Side-chain changes in a minibinder against a DUF424 domain-containing protein

The target surface considered here, on a DUF424 domain-containing protein, was made up of several strands together with neighbouring loops and short helical segments. It presented a mixture of aromatic, aliphatic and polar side chains. The binder was a helical miniprotein of 91 residues.

Target sequence: MSDDGFIARTIRYEGNLMVNICDEELLGKTVKDGALEMHISADYFGGENVNSEEALELIRRSQIVNLAGTRIVERTLEAKLASPLAVKKINSTFFLMIYKFNG

Starting binder sequence: DEEELEEAIEEAKKALKYFRMLVKKIKKGKLSKDKRRIFRQPIYQFLRLNIVVLKQASESEGEESEEEKEMLEELLEEIKELKEEFKELEQ

Predicted structure:
């Protein structure tokens, strides 16, 4: 398992670039903590394999960012692309959504 | 830390406006079938995570003022309403 492997999918709509990125090993799995459950669906996160540098560039370019996984979220925080306060945690797995709207 | 909470609420309100707009376009048939499918996960993730997190925050002891708790509960209700509207579109 690569420490630098992620799955990324981009979508462009009405001038916005959206990216969904998950840790490669999470694709298809369900993260559960009590009543809170999040399925990392291949229908939503399926895409291209990317390394850390490629993933971070997509995050920088995108207006809507949906991240699933501790590795990608930590890389995003280390690059100072989001506030740690925006991170959501389910059990030992982090999730992060970034919105870069005008104004 | 009150400033950080207010900033988080404002970001959630901006996201809520955006997702409400997307759901509205889906209802009016203004998004293609492919776009509706692609936006499903971001909307679902936004709704589910924020509902759980906001409920946990409103139930926490010794954390927020009554005014802050009211703001969180109002936001939670708006998100729940959007969740129900979104569920109707998936049928």
């Amino acid at each position: 398992m690569s420490d630098d492997g992620f799955i990324a999918r981009t979508i462009r709509y009405e001038g916005n670039l959206m990216v969904n990125i998950c840790d490669e090993e999470l694709l298809g799995k369900t993260v559960k903590d009590g009543a809170l459950e999040m399925h990392i669906s291949a229908d939503y996160f399926g895409g291209e394999n990317v390394n850390s540098e490629e993933a971070l560039e997509l995050i920088r370019r995108s207006q809507i960012v949906n991240l699933a996984g501790t590795r990608i979220v930590e890389r995003t925080l280390e690059a100072k692309l989001a506030s740690p306060l925006a991170v959501k945690k389910i059990n030992s797995t982090f999730f992060l959504m970034i919105y870069k709207f005008n104004g | 830390d009150e400033e950080e909470l207010e900033e988080a609420i404002e970001e959630a309100k901006k996201a809520l406006k955006y997702f409400r707009m997307l759901v509205k376009k889906i209802k009016k048939g203004k998004l293609s079938k492919d776009k509706r499918r692609i936006f499903r996960q971001p909307i679902y993730q936004f709704l589910r995570l924020n509902i759980v997190v906001l409920k946990q925050a409103s139930e926490s002891e010794g954390e927020e003022s009554e005014e802050e708790k009211e703001m969180l509960e109002e936001l939670l209700e708006e998100i729940k309403e959007l969740k129900e509207e979104f569920k109707e579109l998936e049928q």

All structures and binding effects described here were computed, and none was measured. Each step made one or two changes to the incumbent, meaning the best design up to that point, and was judged against it. The first incumbent was the starting design, which could not be placed on the target with confidence.

Step 1. F46K replaced a phenylalanine in binder helix 2 with lysine. With the starting placement uncertain, Phe46 had no assignable partners. Predicted affinity fell, and the change was dropped. The variant also lacked a reliable placement, so no contact explained the result, although exchanging an aromatic ring for a charge may have removed useful nonpolar surface.

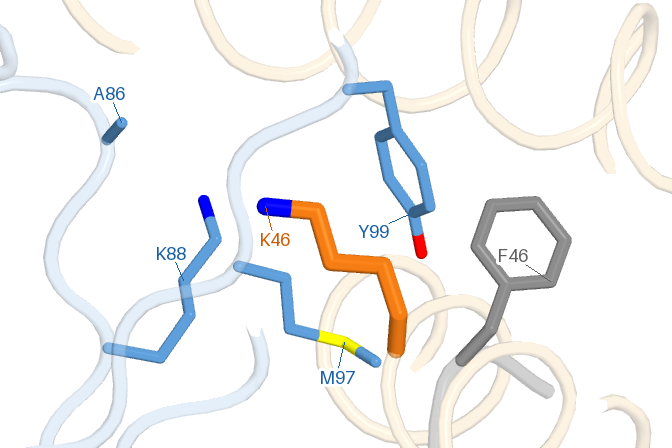
F46K, with the old side chain in gray, the new one in orange, and target residues Ala86, Lys88, Met97 and Tyr99 in blue. Here and below, any dashes link polar atoms that lie close in one sampled model; the text follows the consensus of the predictions, so the two can differ.

Step 2. F19N put a small amide in place of Phe19 in binder helix 1, whose partners were likewise undefined. The predicted effect was neutral, and the starting design remained the incumbent. Asn19 formed a hydrogen bond to the target's Tyr99, but this polar contact brought no evident advantage over the ring.

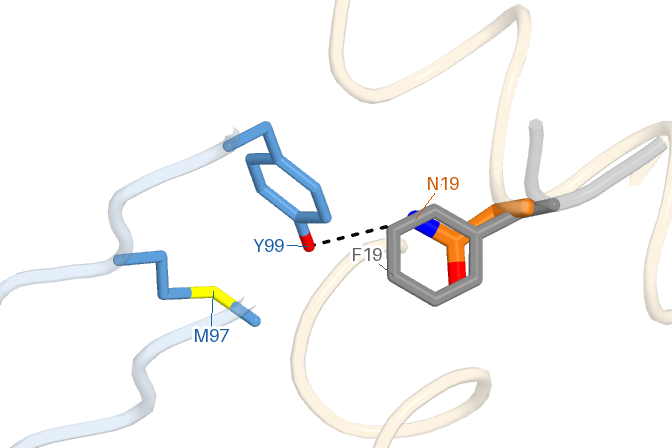
F19N beside target residues Met97 and Tyr99.

Step 3. E4L exchanged Glu4, near the beginning of binder helix 1 and without established contacts, for leucine. Predicted affinity stayed about level, so the glutamate was retained. The binder still had no dependable position on the target, suggesting that extra hydrophobicity here was not enough to anchor it.

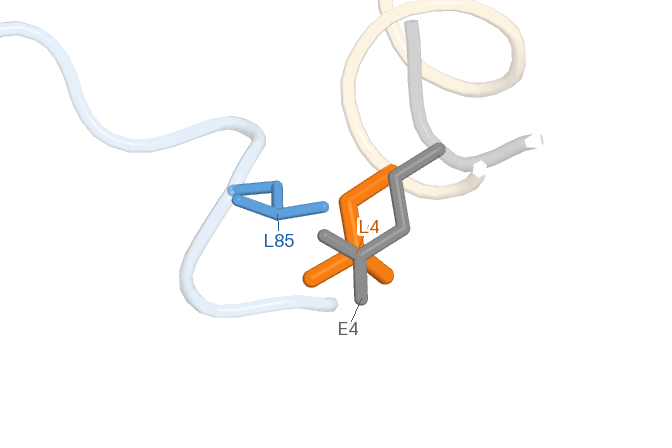
E4L with the target's Leu85.

Step 4. P42H and V53L were made together in binder helix 2, where neither Pro42 nor Val53 had known partners. The modelled interface improved, and the double variant became the incumbent. The binder now took up a defined position, with His42 lying against the target's Met18 and Tyr44 and hydrogen bonding to the latter, while Leu53 rested on the target's Lys88. Removing a proline may have regularized the helix, and histidine offered both a flat packing face and polar nitrogens. Leucine may also have reached the lysine's aliphatic stem better than valine could. The two contributions could not be separated.

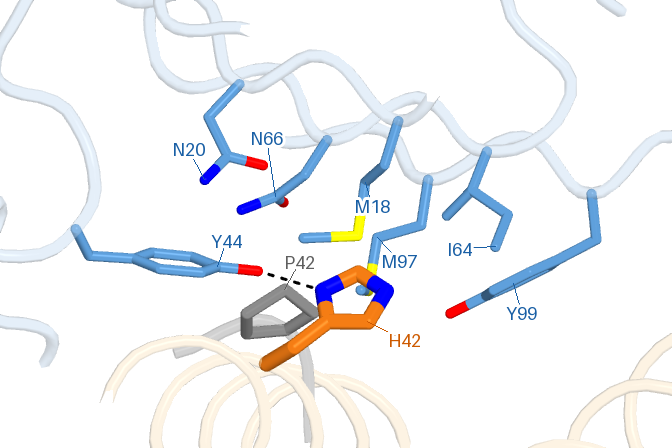
P42H among target residues including Met18, Tyr44, Asn66, Met97 and Tyr99.

Step 5. K14E reversed the charge of Lys14 in binder helix 1, which lay against the target's Phe101. The change was expected neither to help nor to hurt and was not kept. Glu14 met the same ring, so the contact probably depended on the methylene groups common to both side chains more than on their charge.

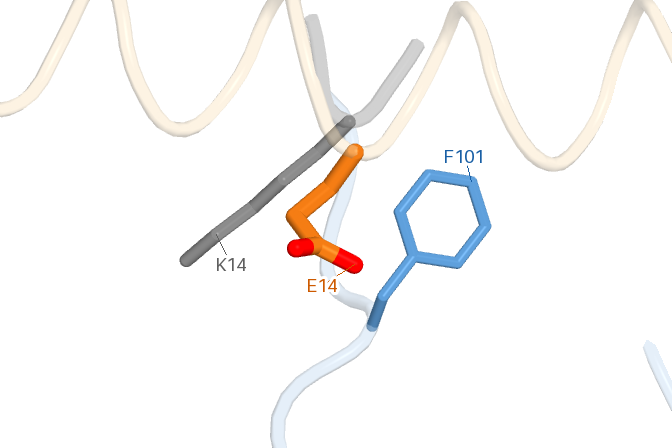
K14E next to the target's Phe101.

Step 6. I38D and F46I altered two hydrophobic residues of binder helix 2. Ile38 had contacted the target's Ile11 and Tyr44, and Phe46 the target's Met97. Predicted affinity fell sharply, and both changes were discarded. The binder could no longer be positioned reliably. Aspartate would be costly to strip of water against a nonpolar patch, and the shorter, branched isoleucine might not replace a ring against methionine, but either change or both could have been responsible.

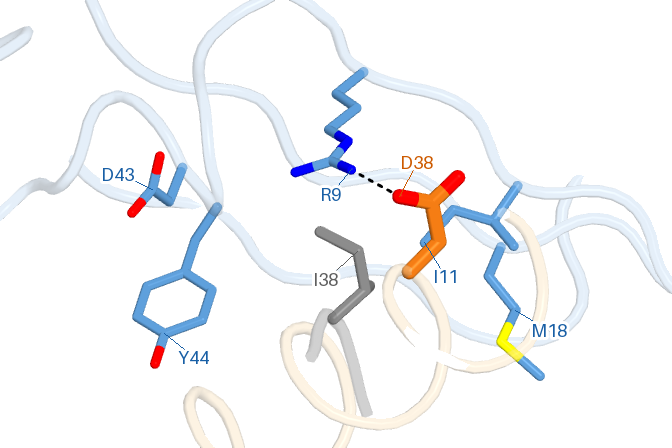
I38D with target residues Arg9, Ile11, Met18, Asp43 and Tyr44.

Step 7. R48Y substituted tyrosine for Arg48 in binder helix 2, which hydrogen bonded to the backbone of the target's Glu37 and leaned on the adjacent Met38. The modelled interface was about as good as before, and the arginine stayed. Tyr48 preserved both interactions and also packed against that glutamate, while binder Lys25 lost contact with the target's Tyr13. The site apparently accepted either long hydrogen-bond donor, charged or not.

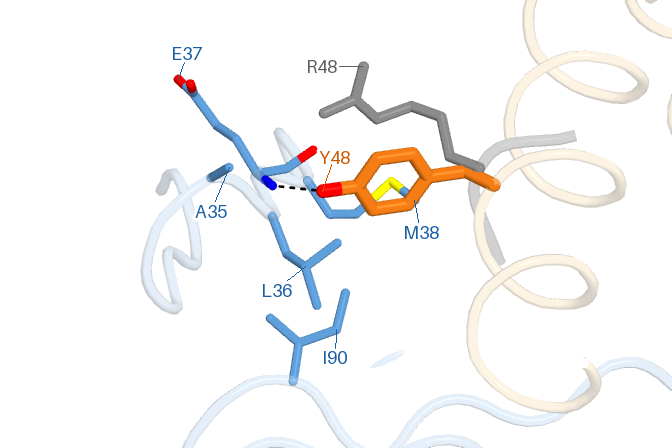
R48Y alongside target residues Ala35, Leu36, Glu37, Met38 and Ile90.

Step 8. L49K introduced lysine at Leu49 of binder helix 2, which sat among the target's Met38, Lys88, Phe95 and Met97. The predicted effect was strongly negative, and the incumbent stood. No trustworthy arrangement of the complex remained. The leucine had probably filled a largely hydrophobic pocket, where an ammonium group would be poorly solvated and close to another positive charge.

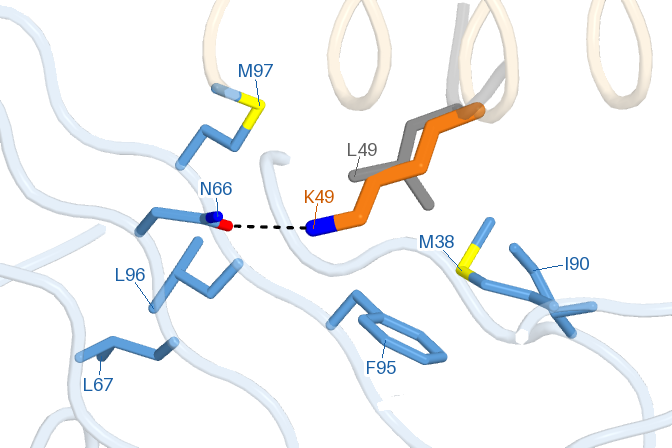
L49K among target residues including Met38, Ile90, Phe95 and Met97.

Step 9. S58R placed arginine at Ser58, farther along binder helix 2, where the serine made no persistent contact with the target. Predicted affinity was essentially unchanged, and the change was set aside. Arg58 found no stable partner either, presumably because it lay outside the interface. Binder Lys25 again parted from the target's Tyr13 without evident cost.

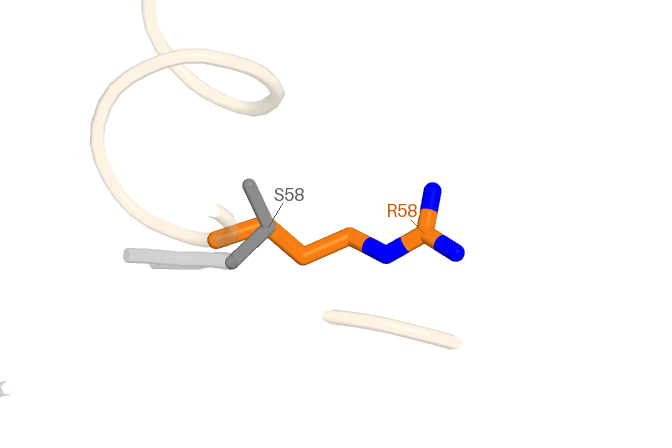
S58R, with no target residue near enough to be drawn.

Step 10. Q41M replaced Gln41 of binder helix 2, which rested on the target's Tyr44, with methionine. The modelled interface neither improved nor deteriorated, leaving the incumbent in place. Met41 kept that contact and also reached the target's Asp43. A nonpolar side chain has little to offer a carboxylate, which may explain why the wider contact earned nothing.

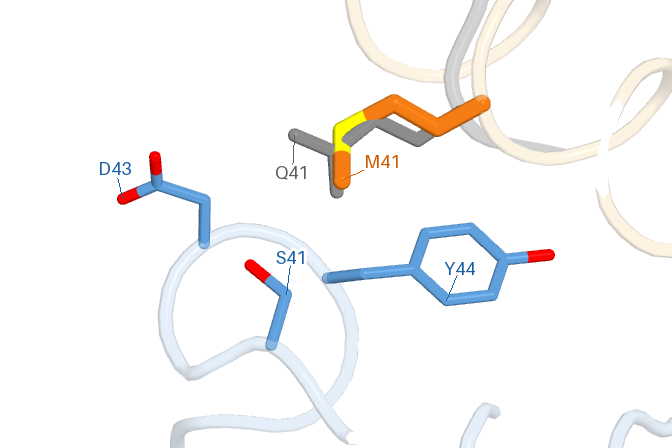
Q41M with target residues Ser41, Asp43 and Tyr44.

Step 11. Q45A shortened Gln45 in binder helix 2, a residue in contact with the target's Met38 and Tyr44. This change was expected to hurt and was rejected. Ala45 only grazed the methionine, and binder Ile38 lost its own contact with the target's Tyr44. The length of glutamine therefore seemed to fill space at the interface and support the packing nearby.

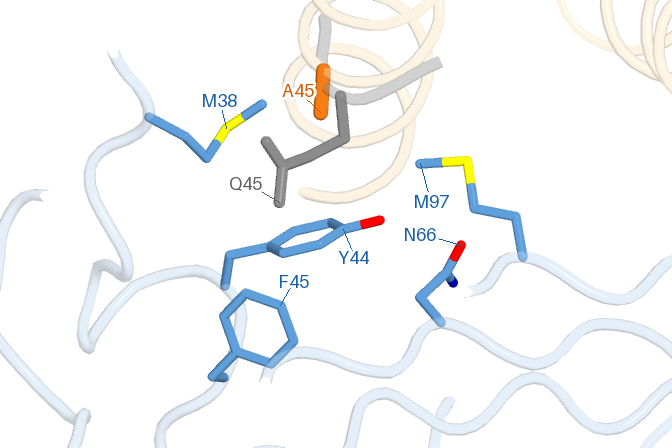
Q45A facing target residues Met38, Tyr44, Phe45, Asn66 and Met97.

Step 12. A8V enlarged Ala8 in binder helix 1, which had no lasting contact with the target. Predicted affinity rose, and the variant became the incumbent. Val8 reached the target's Ala86, and other contacts appeared at a distance: binder Glu4 hydrogen bonded to target Ser83, binder Leu22 met target Tyr13, and binder Phe46 met target Tyr99. Filling a small gap may have seated both helices more closely.

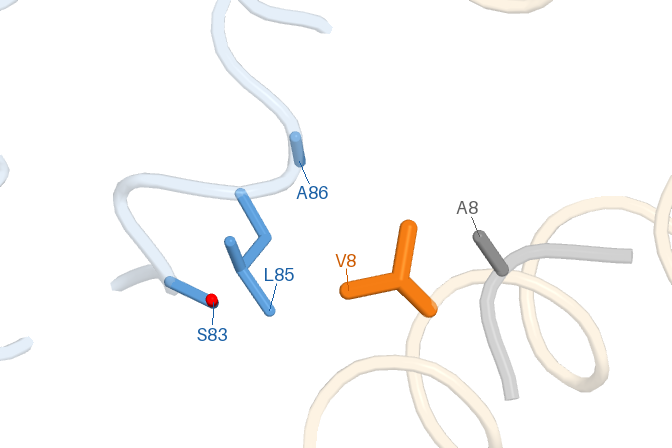
A8V near target residues Ser83, Leu85 and Ala86.

Step 13. F39L and Q56E were combined in binder helix 2. Phe39 had packed against the target's Tyr13 and Met18, whereas Gln56 only brushed the target's Lys89. The modelled interface deteriorated, and neither change was carried forward. Leu39 and Glu56 kept the same partners, so the contacts did not explain the loss. Leucine may have matched the tyrosine and methionine less well than an aromatic ring, but it was not tested alone.

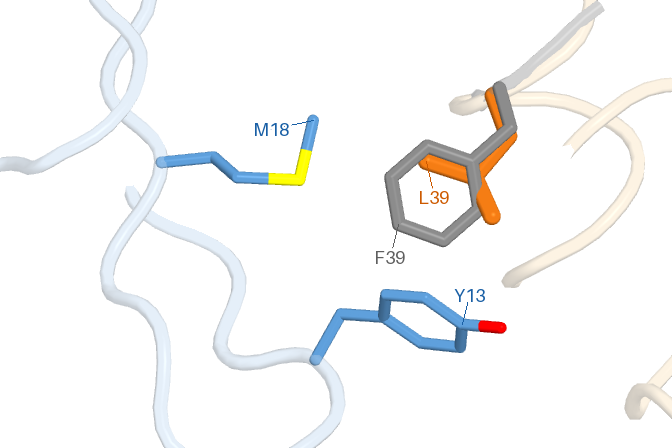
F39L beside the target's Tyr13 and Met18.

Step 14. L5A trimmed Leu5 in binder helix 1, which made marginal contact with the target's Leu85. The predicted effect was negative, so the leucine was retained. Ala5 made similarly faint contact, leaving no clear explanation at the interface. The larger side chain might have mattered for the binder's own packing.

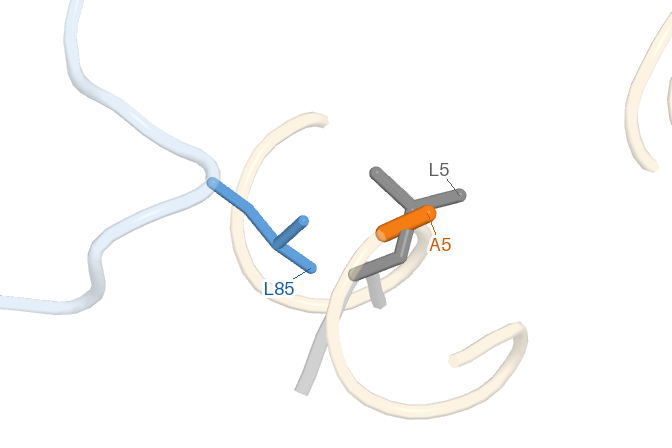
L5A with the target's Leu85.

Step 15. K35E reversed the charge of Lys35, early in binder helix 2, where it lay on the target's Tyr13. Predicted affinity held steady, and the incumbent was unchanged. Glu35 lay on the same tyrosine. As at binder position 14, the aromatic partner appeared to accept a side-chain stem ending in either charge.

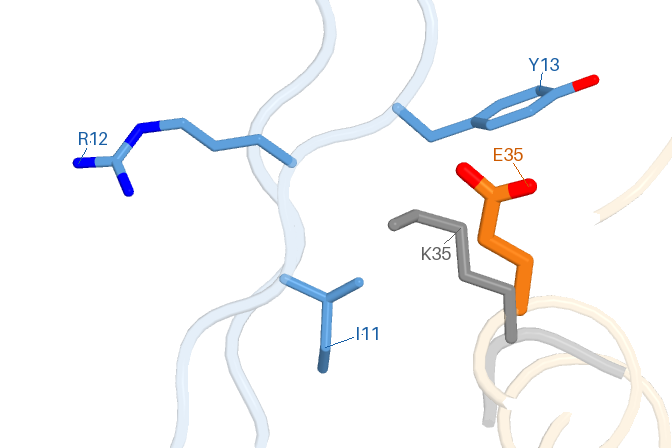
K35E alongside target residues Ile11, Arg12 and Tyr13.

Step 16. E11W put tryptophan in place of Glu11 in binder helix 1, which packed against the target's Tyr99. The substitution was expected to hurt, and it was not adopted. Trp11 merely skimmed the target's Ile98 and Tyr99. The contacts of binder Leu22 with target Tyr13 and of binder Phe46 with target Tyr99, both gained in step 12, disappeared. The bulky indole probably fitted poorly and disturbed the seating of the helices.

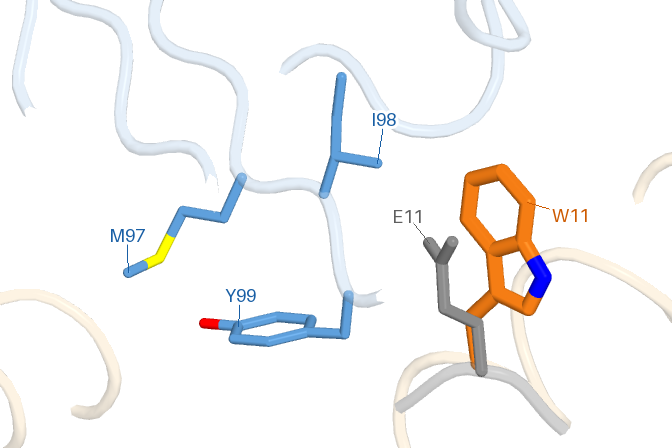
E11W next to target residues Met97, Ile98 and Tyr99.

Step 17. Q41H introduced histidine at Gln41 of binder helix 2, which still rested on the target's Tyr44. The predicted effect was positive, and this design took over as incumbent. His41 contacted the same tyrosine, while a salt bridge between binder Arg37 and target Asp43 was lost. Because methionine had been neutral here in an earlier incumbent, the gain plausibly came from ring-against-ring packing rather than from hydrophobicity alone.

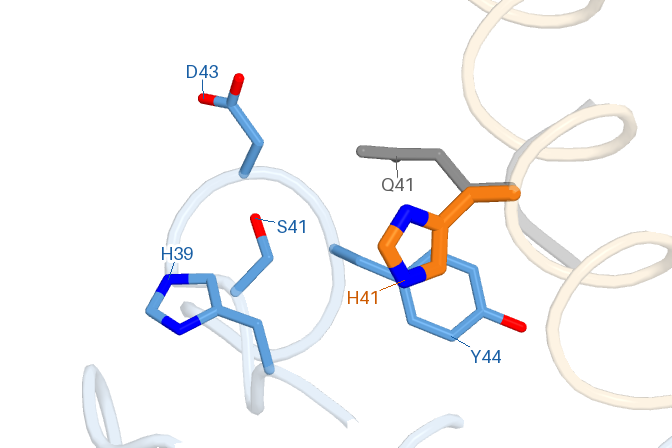
Q41H with target residues His39, Ser41, Asp43 and Tyr44.

Step 18. Y18F removed a hydroxyl in binder helix 1, and Q56D introduced a short acidic residue in helix 2. Tyr18 had contacted the target's Ile64 and Phe101, while Gln56 had no consistent partner in this incumbent. Predicted affinity rose, and both changes were kept. Phe18 retained those contacts and added the target's Tyr13, whereas Asp56 remained unengaged. A fully nonpolar ring may have suited this patch better, although a contribution from the aspartate could not be excluded.

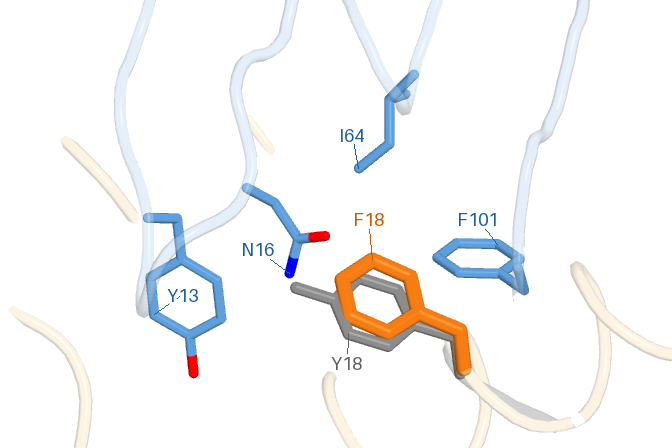
Y18F among target residues Tyr13, Asn16, Ile64 and Phe101.

The best design overall was the product of step 18, carrying A8V, Y18F, Q41H, P42H, V53L and Q56D. Its interface was modelled with confidence, and its predicted binding was far better than that of the starting design.

Final binder sequence: DEEELEEVIEEAKKALKFFRMLVKKIKKGKLSKDKRRIFRHHIYQFLRLNIVLLKDASESEGEESEEEKEMLEELLEEIKELKEEFKELEQ

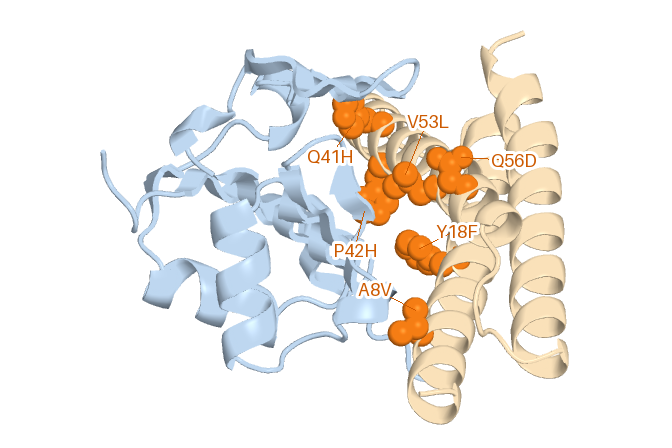
The whole final complex, with the target in pale blue, the binder in pale orange, and side chains that differ from the start as orange spheres.

Taken together, the predictions favored a largely hydrophobic face on binder helix 2. The clearest requirement was a nonpolar residue at position 49, where leucine ended up against the target's Met38, Lys88, Ile90 and Phe95. Binder Ile38 and Phe39 covered the target patch formed by Ile11, Tyr13, Met18 and Tyr44, and binder Phe46 covered target Met97 and Tyr99, although positions 38 and 39 were varied only in paired changes. Around the target's Tyr44 and Asn66, polar residues large enough to pack were preferred: histidine at binder position 41, and hydrogen-bonding histidine and glutamine at 42 and 45. The benefit of binder His42 was seen only together with Leu53.

On binder helix 1, the predictions favored valine at position 8 against the target's Ala86, leucine at 5, and glutamate at 11, which in the final model hydrogen bonded to the backbone of the target's Tyr99. Phenylalanine at 18 appeared suitable too, though it arrived with Asp56. Charge reversal at binder positions 14 and 35, tyrosine at 48 and arginine at 58 made little difference. The changes to avoid, according to the predictions, were lysine at 46 or 49, truncation to alanine at 5 or 45, tryptophan at 11, and the pairs I38D with F46I and F39L with Q56E.